Target: gephyrin-like, from Euteleostomi (possibly one domain of it): MQGILDPRPTIIKARLSCDVKLDPRPEYHRCILTWHHQEPLPWAQSTGTQMSSRLMSMRSANGLLMLPPKTEQYVELHKGEVVDVMVIGRL
Starting binder, a nanobody, with residues numbered in order along the chain: QVQLVETGGGLVQAGGSLRLSCATSGFISDGDLVGWYRQAPGKERELVASILVVPYIYYADSVKGRFTISRDNAKNTISLEMNSLKPDDTAVYYCNIKDLLSDEPPNWGQGTQVTVSS

Structure prediction before any mutation:
């Protein structure tokens, strides 16, 4: 296949697997994307959490969770909220 | 692994403009977070701007509307266009690349001095 197409990163919507506190600056966290049967959006599990690290230590991240900066009104995002994830590995 | 070389600094009068460039010896990939930091005398190094991919761009409030960060992965260059410069913008400016796909510490350049006179 010809390589003249600009390979732009694939960015998809995913649901957060757990609550996350936001930083004043944008943050980008490695995550594992998992699709559940008959759900249109995957779930994104950060590989940096202590519990996730122990459970996920033998799995490679396939996404980059793209967290917005915190605001005065929103200092965290909750489990199930939809966020952007850049795809970085095999799905 | 990259070497980073900042250029474009210098002395400029308030209200003037400068364009900083950062040349890299290696390839910049979509998983690299690129940024510009500055450190003024007596202050901590602060994040000025960062870009992962459009529209995922961050600007510090002190420079928003005056500075523009850009990256050109094909040319391995990172730029910071600085307009309406103020004496408070005087600092050493550093470019930085962090590979978000690894645990390696971020790459830093040696910095370029920007001095804004009144």
């Amino acid at each position: 296949m010809q390589g003249i197409l600009d390979p732009r990163p694939t960015i998809i919507k995913a649901r957060l697997s757990c609550d996350v506190k936001l930083d004043p600056r944008p943050e980008y966290h490695r995550c594992i994307l998992t699709w559940h049967h008959q759900e249109p959006l995957p779930w994104a599990q950060s590989t940096g959490t202590q519990m996730s690290s122990r459970l996920m230590s033998m799995r490679s991240a396939n996404g980059l969770l793209m967290l917005p900066p915190k605001t005065e009104q929103y200092v965290e995002l909750h489990k199930g909220e939809v966020v952007d994830v850049m795809v970085i590995g095999r799905l | 692994q990259v070497q980073l070389v900042e250029t474009g600094g210098g002395l400029v009068q308030a209200g003037g403009s400068l364009r900083l460039s950062c040349a890299t010896s290696g390839f910049i990939s979509d998983g690299d977070l690129v940024g510009w930091y500055r450190q003024a005398p007596g202050k901590e190094r602060e994040l000025v701007a960062s870009i992962l991919v459009v529209p995922y761009i961050y600007y510090a409030d002190s420079v928003k509307g005056r500075f523009t960060i850009s990256r050109d992965n094909a040319k391995n260059t990172i730029s910071l266009e600085m307009n309406s410069l103020k004496p408070d913008d005087t600092a050493v400016y550093y470019c930085n690349i962090k590979d978000l796909l690894s645990d390696e510490p971020p790459n830093w350049g040696q910095g370029t001095q920007v001095t804004v006179s009144s």

Every structure here is modelled, and every verdict on binding comes from a computed estimate of the interface; nothing has been measured.

## Trial 1

Per the model, binding after arginine in place of Leu52 and aspartate in place of Ser102, relative to the running best (here the starting binder), moves sharply downward. Leu52, in CDR2, rests against the target's Tyr28 and Met86. Ser102, in CDR3, makes only marginal contact with the target's Arg30. The variant has no reliable pose, so its new contacts are unknown. A likely reason is that arginine brings a charge to a spot where leucine met largely nonpolar side chains. The pair is not separated, and the starting binder stays the running best.

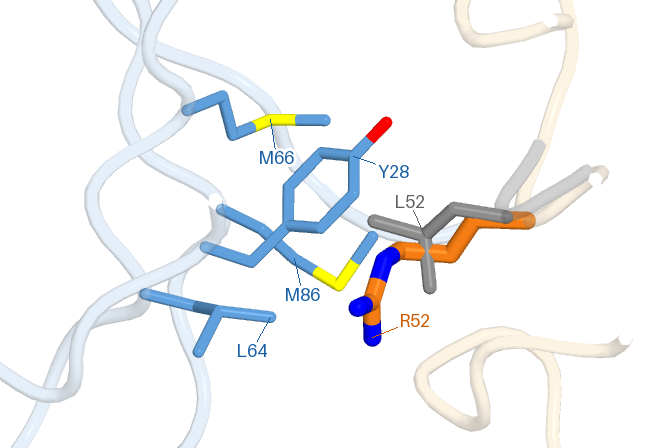
Close-up of arginine in place of Leu52, laid onto the earlier design's pose, with the target's Tyr28, Leu64, Met66 and Met86; the old side chain is gray, the new one orange and the target's residues blue. Here and below, any dashes link polar atoms that lie close in one sampled model; a bond that most other predictions lack is treated as absent in the text.

## Trial 2

Tryptophan in place of Tyr56 and serine in place of Tyr58 are predicted to render the binder less potent at binding the target. Both positions are in CDR2. Tyr56 lies against the target's Ile11, Met66 and Asp84 and hydrogen-bonds to Asp84, while Tyr58 covers the target's Arg25 and Pro26. The model cannot place the variant dependably. Serine is small and has no aromatic ring, so it probably covers Arg25 and Pro26 poorly, though the share owed to Trp56 is unknown. The running best is unchanged.

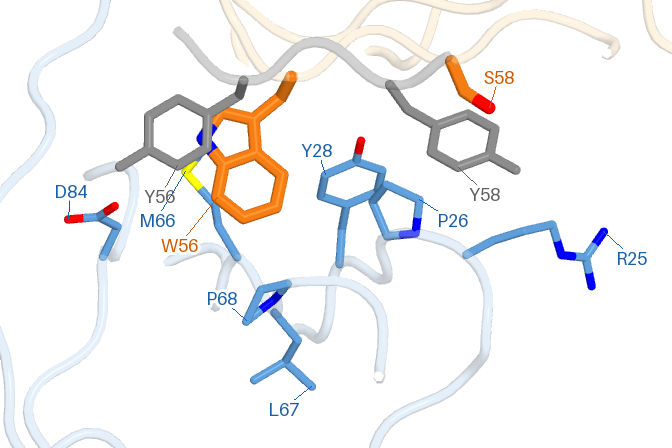
Close-up of tryptophan in place of Tyr56 and serine in place of Tyr58, with the target's Arg25, Pro26, Tyr28, Met66, Leu67, Pro68 and Asp84.

## Trial 3

Computationally, the binder carrying tyrosine in place of Leu101 and tyrosine in place of Asp103 binds unfavorably compared with the running best. Both residues are in CDR3. Leu101 touches the target's Ile88, and Asp103 forms a salt bridge with the target's Arg30. No trustworthy pose shows what the tyrosines do instead. Tyrosine lacks aspartate's negative charge, so losing the salt bridge is a plausible cause, but Tyr101 may contribute too. Neither mutation is kept.

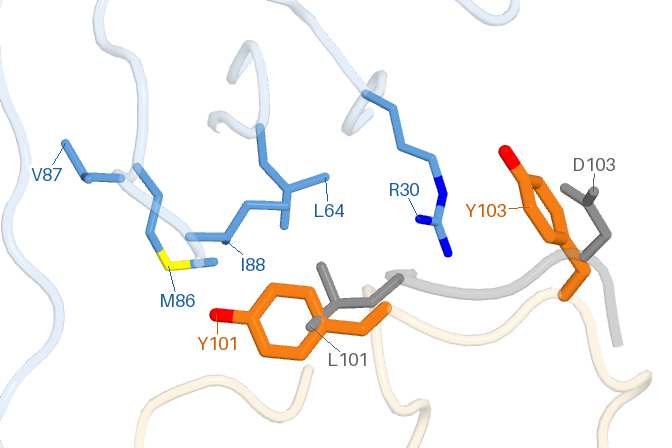
Close-up of tyrosine in place of Leu101 and of Asp103, with the target's Arg30, Leu64, Met86, Val87 and Ile88.

## Trial 4

In terms of binding the target, methionine in place of Leu101 presumably makes the binder superior to the running best. This mutation stands alone, so the predicted gain belongs to it. Leu101, in CDR3, meets only the target's Ile88; Met101 reaches Arg30, Ala61, Leu64 and Ile88. Methionine's unbranched, flexible side chain may help it touch more of this mostly nonpolar patch. Elsewhere in the binder, Val53 now contacts the target's Met86, and Tyr56 its Tyr28. Met101 is carried forward in the new running best.

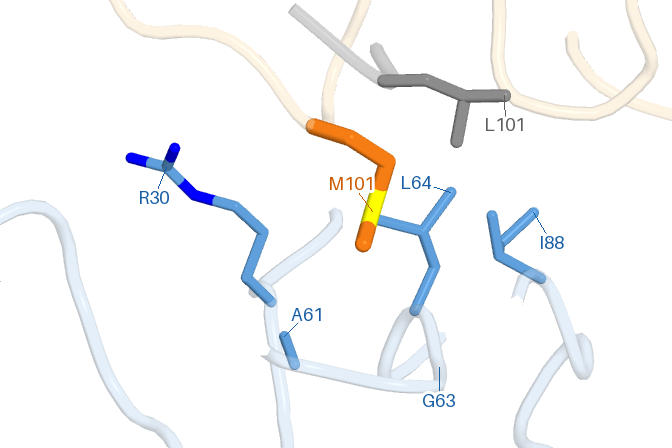
Close-up of methionine in place of Leu101, with the target's Arg30, Ala61, Gly63, Leu64 and Ile88.

## Trial 5

With phenylalanine in place of Leu52 and lysine in place of Leu100, the binder is predicted to underperform the running best by a wide margin. Leu52, in CDR2, sits against the target's Tyr28 and Met86; Leu100, in CDR3, sits against Tyr28 and Leu64. The variant's pose is too uncertain to read contacts from. Lysine probably suits the second site badly, since it puts a positive charge where a nonpolar side chain had been. Phe52 is not cleared of blame. The Met101 design remains the running best.

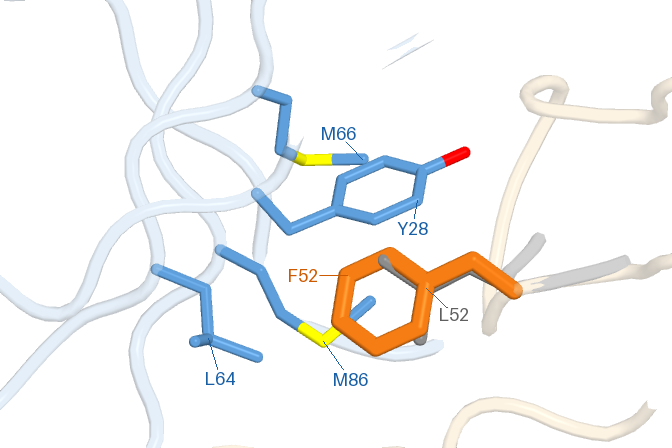
Close-up of phenylalanine in place of Leu52, laid onto the earlier design's pose, with the target's Tyr28, Leu64, Met66 and Met86.

## Trial 6

Per the model, binding after methionine in place of Tyr56 and arginine in place of Ser102, relative to the running best, moves far downward. Tyr56, in CDR2, contacts the target's Tyr28 and Met66 and hydrogen-bonds to its Asp84. Ser102, in CDR3, only grazes the target's Arg30. What replaces these contacts cannot be seen with any confidence. Methionine can still make nonpolar contact but cannot stand in for tyrosine's hydrogen bond, which may explain part of the loss. Both mutations are dropped.

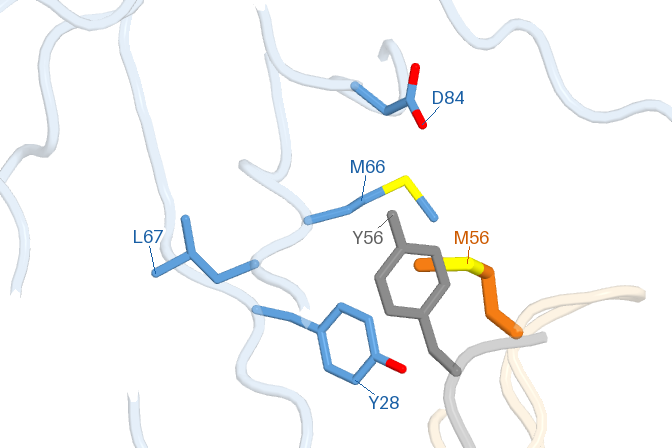
Close-up of methionine in place of Tyr56, with the target's Tyr28, Met66, Leu67 and Asp84.

## Trial 7

Isoleucine in place of Leu52 and arginine in place of Tyr58 are predicted to render the binder much less potent at binding the target. In CDR2, Leu52 touches the target's Tyr28 and Met86, and Tyr58 touches Arg25 and Pro26. The model offers no dependable view of the new side chains. Isoleucine is a mild change, nonpolar and of similar size. Arg58 is the likelier problem, because it sets a positive charge near the target's own Arg25. That remains an inference from a paired trial, and the running best stands.

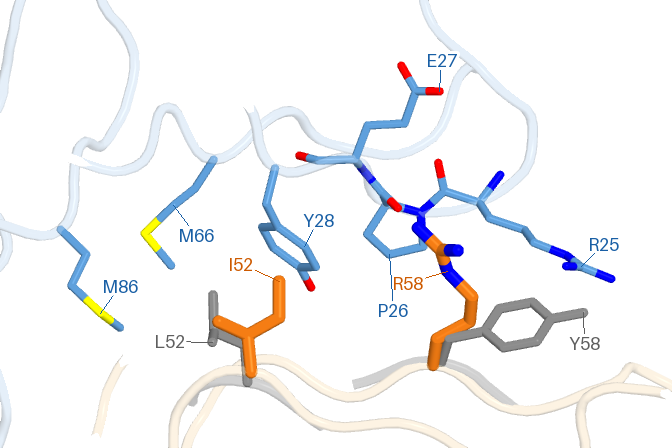
Close-up of isoleucine in place of Leu52 and arginine in place of Tyr58, laid onto the earlier design's pose, with the target's Arg25, Pro26, Glu27, Tyr28, Met66 and Met86.

## Trial 8

Computationally, the binder carrying leucine in place of Tyr58 and isoleucine in place of Leu100 binds very unfavorably compared with the running best. Tyr58, in CDR2, covers the target's Arg25 and Pro26; Leu100, in CDR3, meets Tyr28 and Leu64. The new contacts cannot be resolved. Leu58 lacks the aromatic ring that tyrosine offers Arg25 and Pro26, which may matter. Ile100 is chemically close to leucine, yet this trial cannot show that it is harmless. The running best does not change.

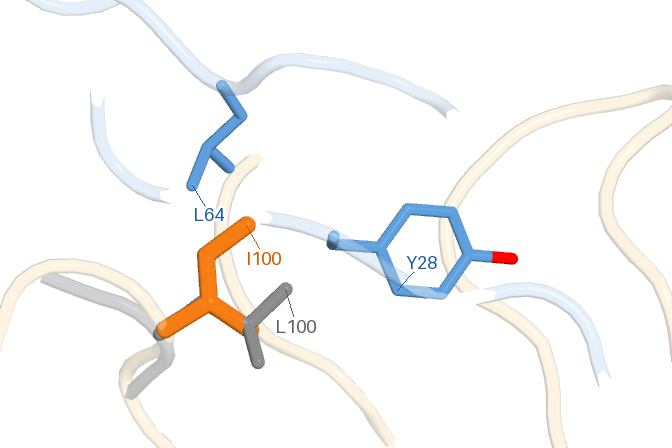
Close-up of isoleucine in place of Leu100, laid onto the earlier design's pose, with the target's Tyr28 and Leu64.

## Trial 9

In terms of binding the target, tyrosine in place of Leu52 and tyrosine in place of Leu100 presumably make the binder far inferior to the running best. The two leucines, one in CDR2 and one in CDR3, share the target's Tyr28; Leu52 also meets Met86, and Leu100 meets Leu64. The variant's pose is not reliable. Two larger, more polar side chains may simply not fit where two leucines did. Which one costs more is unknown, and both are left behind.

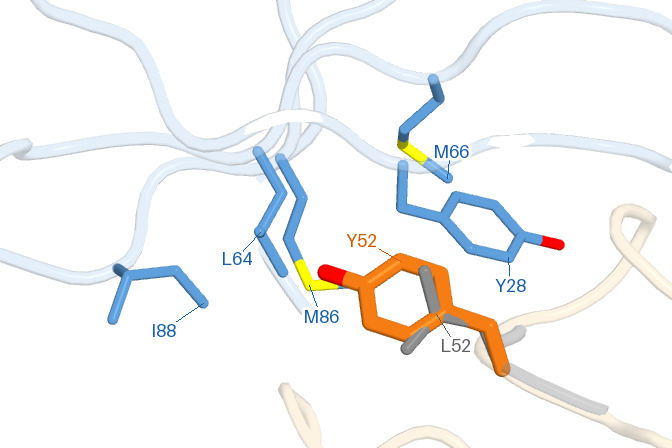
Close-up of tyrosine in place of Leu52, laid onto the earlier design's pose, with the target's Tyr28, Leu64, Met66, Met86 and Ile88.

## Trial 10

With tyrosine in place of Asp30 and phenylalanine in place of Leu52, the binder is predicted to fall far short of the running best. Asp30, in CDR1, touches only the target's Pro9. Tyr30 contacts Asp6, Arg8 and Pro9, and its backbone hydrogen-bonds to Asp6. Phe52 also gains, meeting Tyr28, Leu64, Met66 and Met86. But the whole pose shifts, and three contacts disappear: Val53 with the target's Met86, Tyr56 with Tyr28, and Met101 with Arg30. The larger side chains may gain locally at the expense of the rest of the interface. The running best is retained.

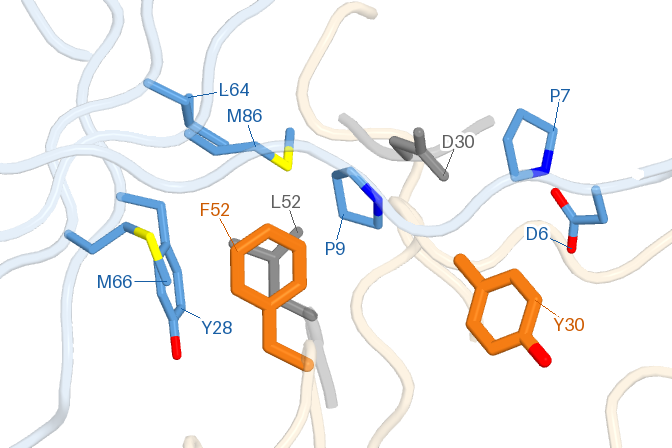
Close-up of phenylalanine in place of Leu52 and tyrosine in place of Asp30, with the target's Asp6, Pro7, Pro9, Tyr28, Leu64, Met66 and Met86.

## Trial 11

Per the model, binding after glycine in place of Tyr56 and alanine in place of Leu100, relative to the running best, moves steeply downward. Tyr56, in CDR2, contacts the target's Tyr28 and Met66 and hydrogen-bonds to Asp84. Leu100, in CDR3, contacts Tyr28 and Leu64. No sound pose is available for the variant. Both mutations cut away most of a side chain that was touching the target, a sufficient though unproven reason for the loss. Neither is adopted.

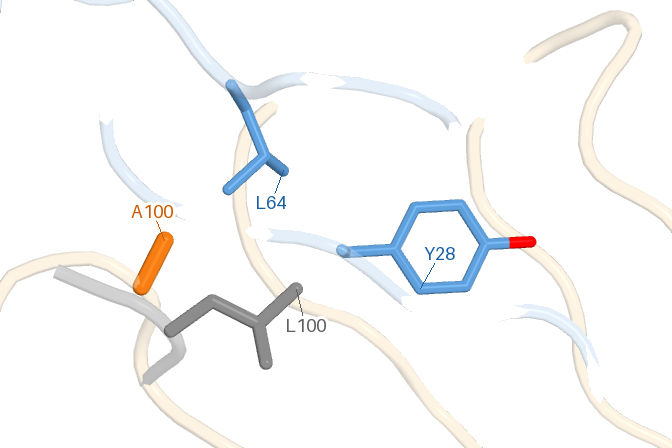
Close-up of alanine in place of Leu100, with the target's Tyr28 and Leu64.

## Trial 12

Isoleucine in place of Leu33 and methionine in place of Asp103 are predicted to render the binder much less potent at binding the target. Leu33, in CDR1, rests on the target's Tyr28. Asp103, in CDR3, holds the salt bridge to the target's Arg30. The replacement contacts are not confidently modelled. Methionine is uncharged and cannot keep a salt bridge, so that loss probably counts; the effect of Ile33 cannot be separated from it. The running best is as before.

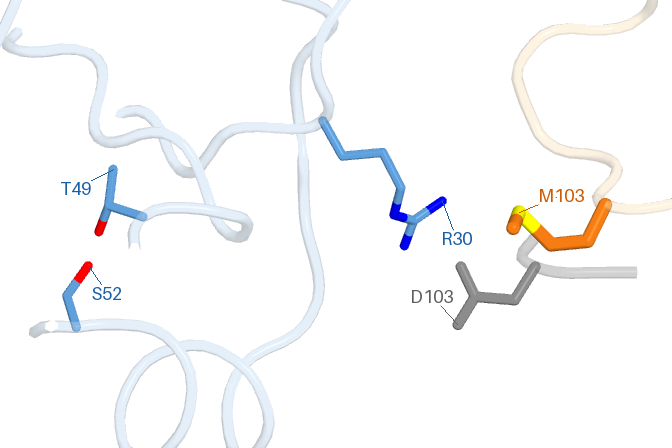
Close-up of methionine in place of Asp103, with the target's Arg30, Thr49 and Ser52.

## Trial 13

Computationally, the binder carrying threonine in place of Phe27 and tryptophan in place of Asp30 binds favorably compared with the running best. Both positions are in CDR1. Residue 27 has no steady contact with the target before or after. Asp30 touches only the target's Pro9, whereas Trp30 contacts Pro9 and Met86, and its side chain hydrogen-bonds to the backbone of Pro7. A large aromatic side chain plausibly suits this proline-containing loop better than a small charged one. The contacts point to Trp30, but no trial isolates it from Thr27. Both are carried forward, alongside Met101.

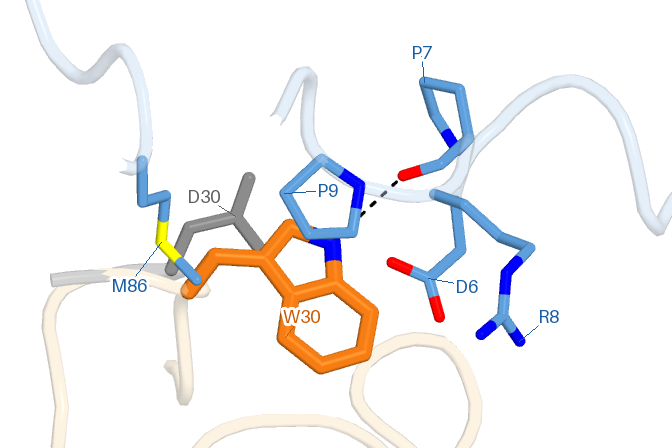
Close-up of tryptophan in place of Asp30, with the target's Asp6, Pro7, Arg8, Pro9 and Met86.

## Trial 14

In terms of binding the target, aspartate in place of Trp30 and leucine in place of Met101 presumably make the binder far inferior to the running best. These mutations restore the starting residues at both positions. Asp30, in CDR1, keeps only the target's Pro9, losing Met86 and the hydrogen bond to Pro7. In CDR3, Leu101 keeps Leu64 and Ile88 but loses Arg30, Ala61 and a backbone hydrogen bond to Arg30. The loss of contact at both ends fits the large predicted drop, without dividing it between them. Trp30 and Met101 stay.

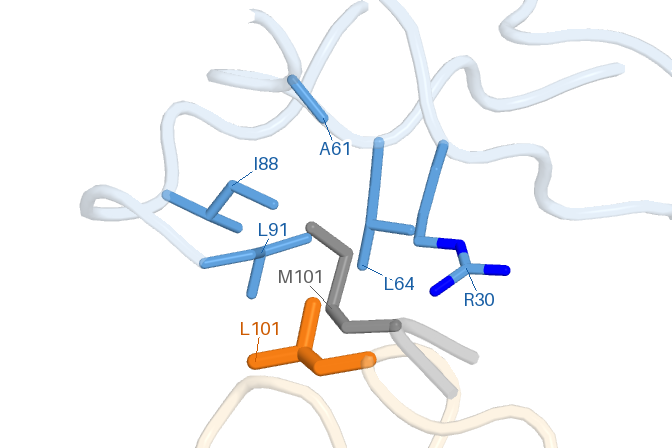
Close-up of leucine in place of Met101, with the target's Arg30, Ala61, Leu64, Ile88 and Leu91.

## Trial 15

With arginine in place of Tyr58 and arginine in place of Leu100, the binder is predicted to trail the running best by a large margin. Tyr58, in CDR2, covers the target's Arg25 and Pro26; Leu100, in CDR3, meets Tyr28 and Leu64. The arginines have no credible modelled placement. Added positive charge is a probable fault, since the target already presents Arg25 beside residue 58. The two effects are not separated, and the running best holds.

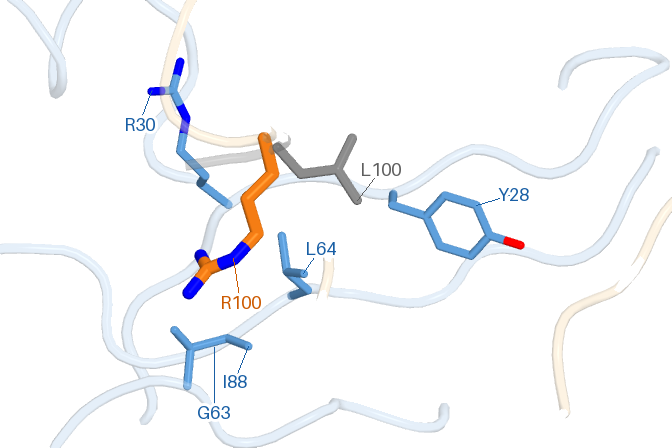
Close-up of arginine in place of Leu100, laid onto the earlier design's pose, with the target's Tyr28, Arg30, Gly63, Leu64 and Ile88.

## Trial 16

Per the model, binding after phenylalanine in place of Leu33 and leucine in place of Tyr56, relative to the running best, moves well downward. Leu33, in CDR1, lies on the target's Tyr28. Tyr56, in CDR2, touches Tyr28, Met66 and Asp84 and hydrogen-bonds to Asp84. The variant's contacts remain unclear. Leucine's side chain cannot form that hydrogen bond, which may account for some of the loss; Phe33 may account for the rest. Neither mutation enters the running best.

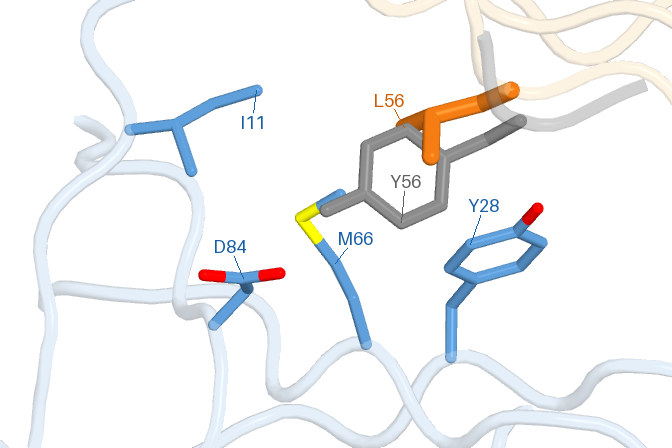
Close-up of leucine in place of Tyr56, with the target's Ile11, Tyr28, Met66 and Asp84.

## Trial 17

Histidine in place of Tyr58 is predicted to render the binder neither more nor less potent at binding the target. This CDR2 position is changed alone, so the result speaks for it directly. Tyr58 and His58 both contact the target's Arg25 and Pro26. Histidine is smaller, but it is also aromatic, which may be why the swap is tolerated. With no predicted gain, it is not carried forward, and Tyr58 remains.

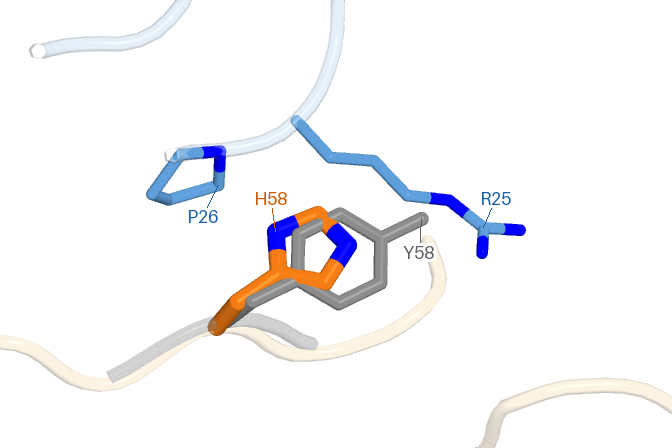
Close-up of histidine in place of Tyr58, with the target's Arg25 and Pro26.

## Trial 18

Computationally, the binder carrying isoleucine in place of Leu52 and tryptophan in place of Val54 binds favorably compared with the running best. Both positions are in CDR2. Ile52 keeps the target's Tyr28 and Met86 but gives up Met66. Val54 has only a fleeting contact with the target's Arg8, whereas Trp54 hydrogen-bonds to Arg8 through its backbone. The neighboring Val53 also gains contact with Arg8. The new contacts around Arg8 may outweigh the lost one at Met66, though the two mutations are not tested apart. Both join Thr27, Trp30 and Met101 in the new running best.

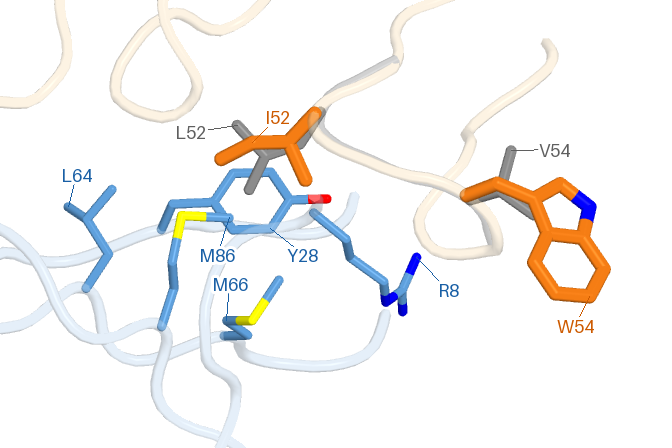
Close-up of isoleucine in place of Leu52 and tryptophan in place of Val54, with the target's Arg8, Tyr28, Leu64, Met66 and Met86.

## Trial 19

In terms of binding the target, phenylalanine in place of Tyr56 and lysine in place of Leu100 presumably make the binder far inferior to the running best. Tyr56, in CDR2, touches the target's Ile11, Met66 and Asp84 and hydrogen-bonds to Asp84. Leu100, in CDR3, meets Tyr28 and Leu64. The new pose cannot be relied on. Phe56 keeps the ring but not the hydroxyl, so the hydrogen bond is probably lost; Lys100 could be just as costly. Both mutations are set aside.

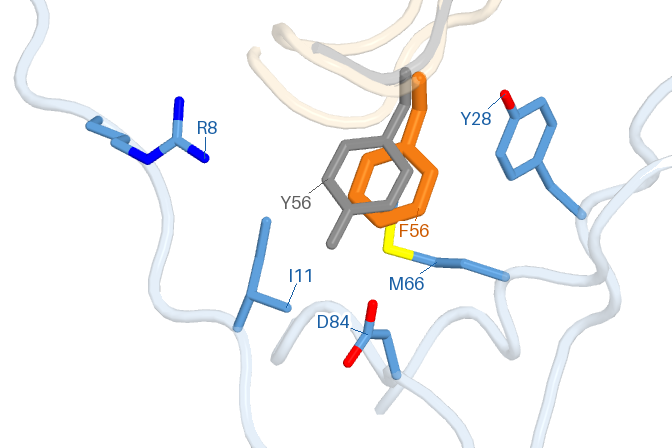
Close-up of phenylalanine in place of Tyr56, laid onto the earlier design's pose, with the target's Arg8, Ile11, Tyr28, Met66 and Asp84.

## The overall best

The design from Trial 18 is the overall best, predicted to bind far better than the starting binder, with moderate confidence in its modelled interface. It carries Thr27, Trp30, Ile52, Trp54 and Met101.

Final binder: QVQLVETGGGLVQAGGSLRLSCATSGTISWGDLVGWYRQAPGKERELVASIIVWPYIYYADSVKGRFTISRDNAKNTISLEMNSLKPDDTAVYYCNIKDLMSDEPPNWGQGTQVTVSS

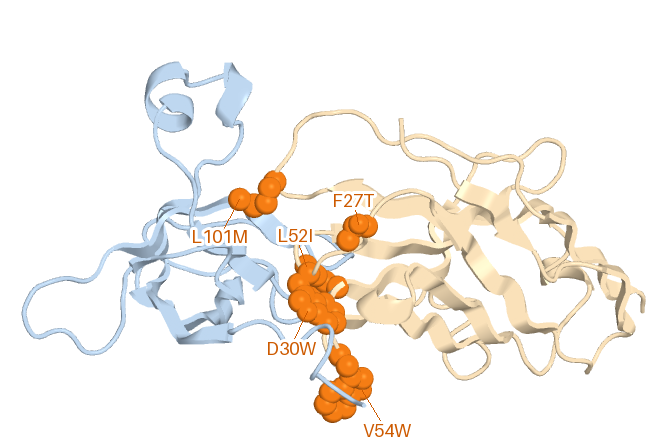
The whole final complex, with the target in pale blue, the binder in pale orange and the side chains that differ from the start as orange spheres.

## What this target wants from a binder

The predictions favor a mostly nonpolar center with a few well-placed polar contacts. Leu33, residue 52 and Leu100 gather around the target's Tyr28. At 52, leucine and isoleucine both appear in running bests, while arginine, phenylalanine and tyrosine appear only in losing pairs. At 100, every replacement tried falls far behind, but always with a partner, so keeping leucine is the cautious choice.

Residue 101 has the clearest lesson: methionine alone improves on leucine, reaching Arg30, Ala61, Leu64 and Ile88. Nearby, Asp103 offers a negative charge to Arg30, and both uncharged replacements sit in losing pairs.

At 56, the predictions favor tyrosine, which combines nonpolar contact with a hydrogen bond to Asp84; all five replacements lose, though never alone. At 58, they favor an aromatic side chain over Arg25 and Pro26. Histidine alone matches tyrosine, while serine, leucine and arginine occur only in losing pairs.

Along the target's loop from Asp6 to Pro9, tryptophan at 30 and at 54 accompanies predicted gains, each alongside a second mutation. Trp54's hydrogen bond comes from its backbone, so the value of its ring is unsettled.

What to avoid, on this evidence, is positive charge at 52, 58 or 100, and the loss of Asp103's charge. Larger side chains also call for caution: in Trial 10 they gain contacts locally while the pose shifts and others vanish.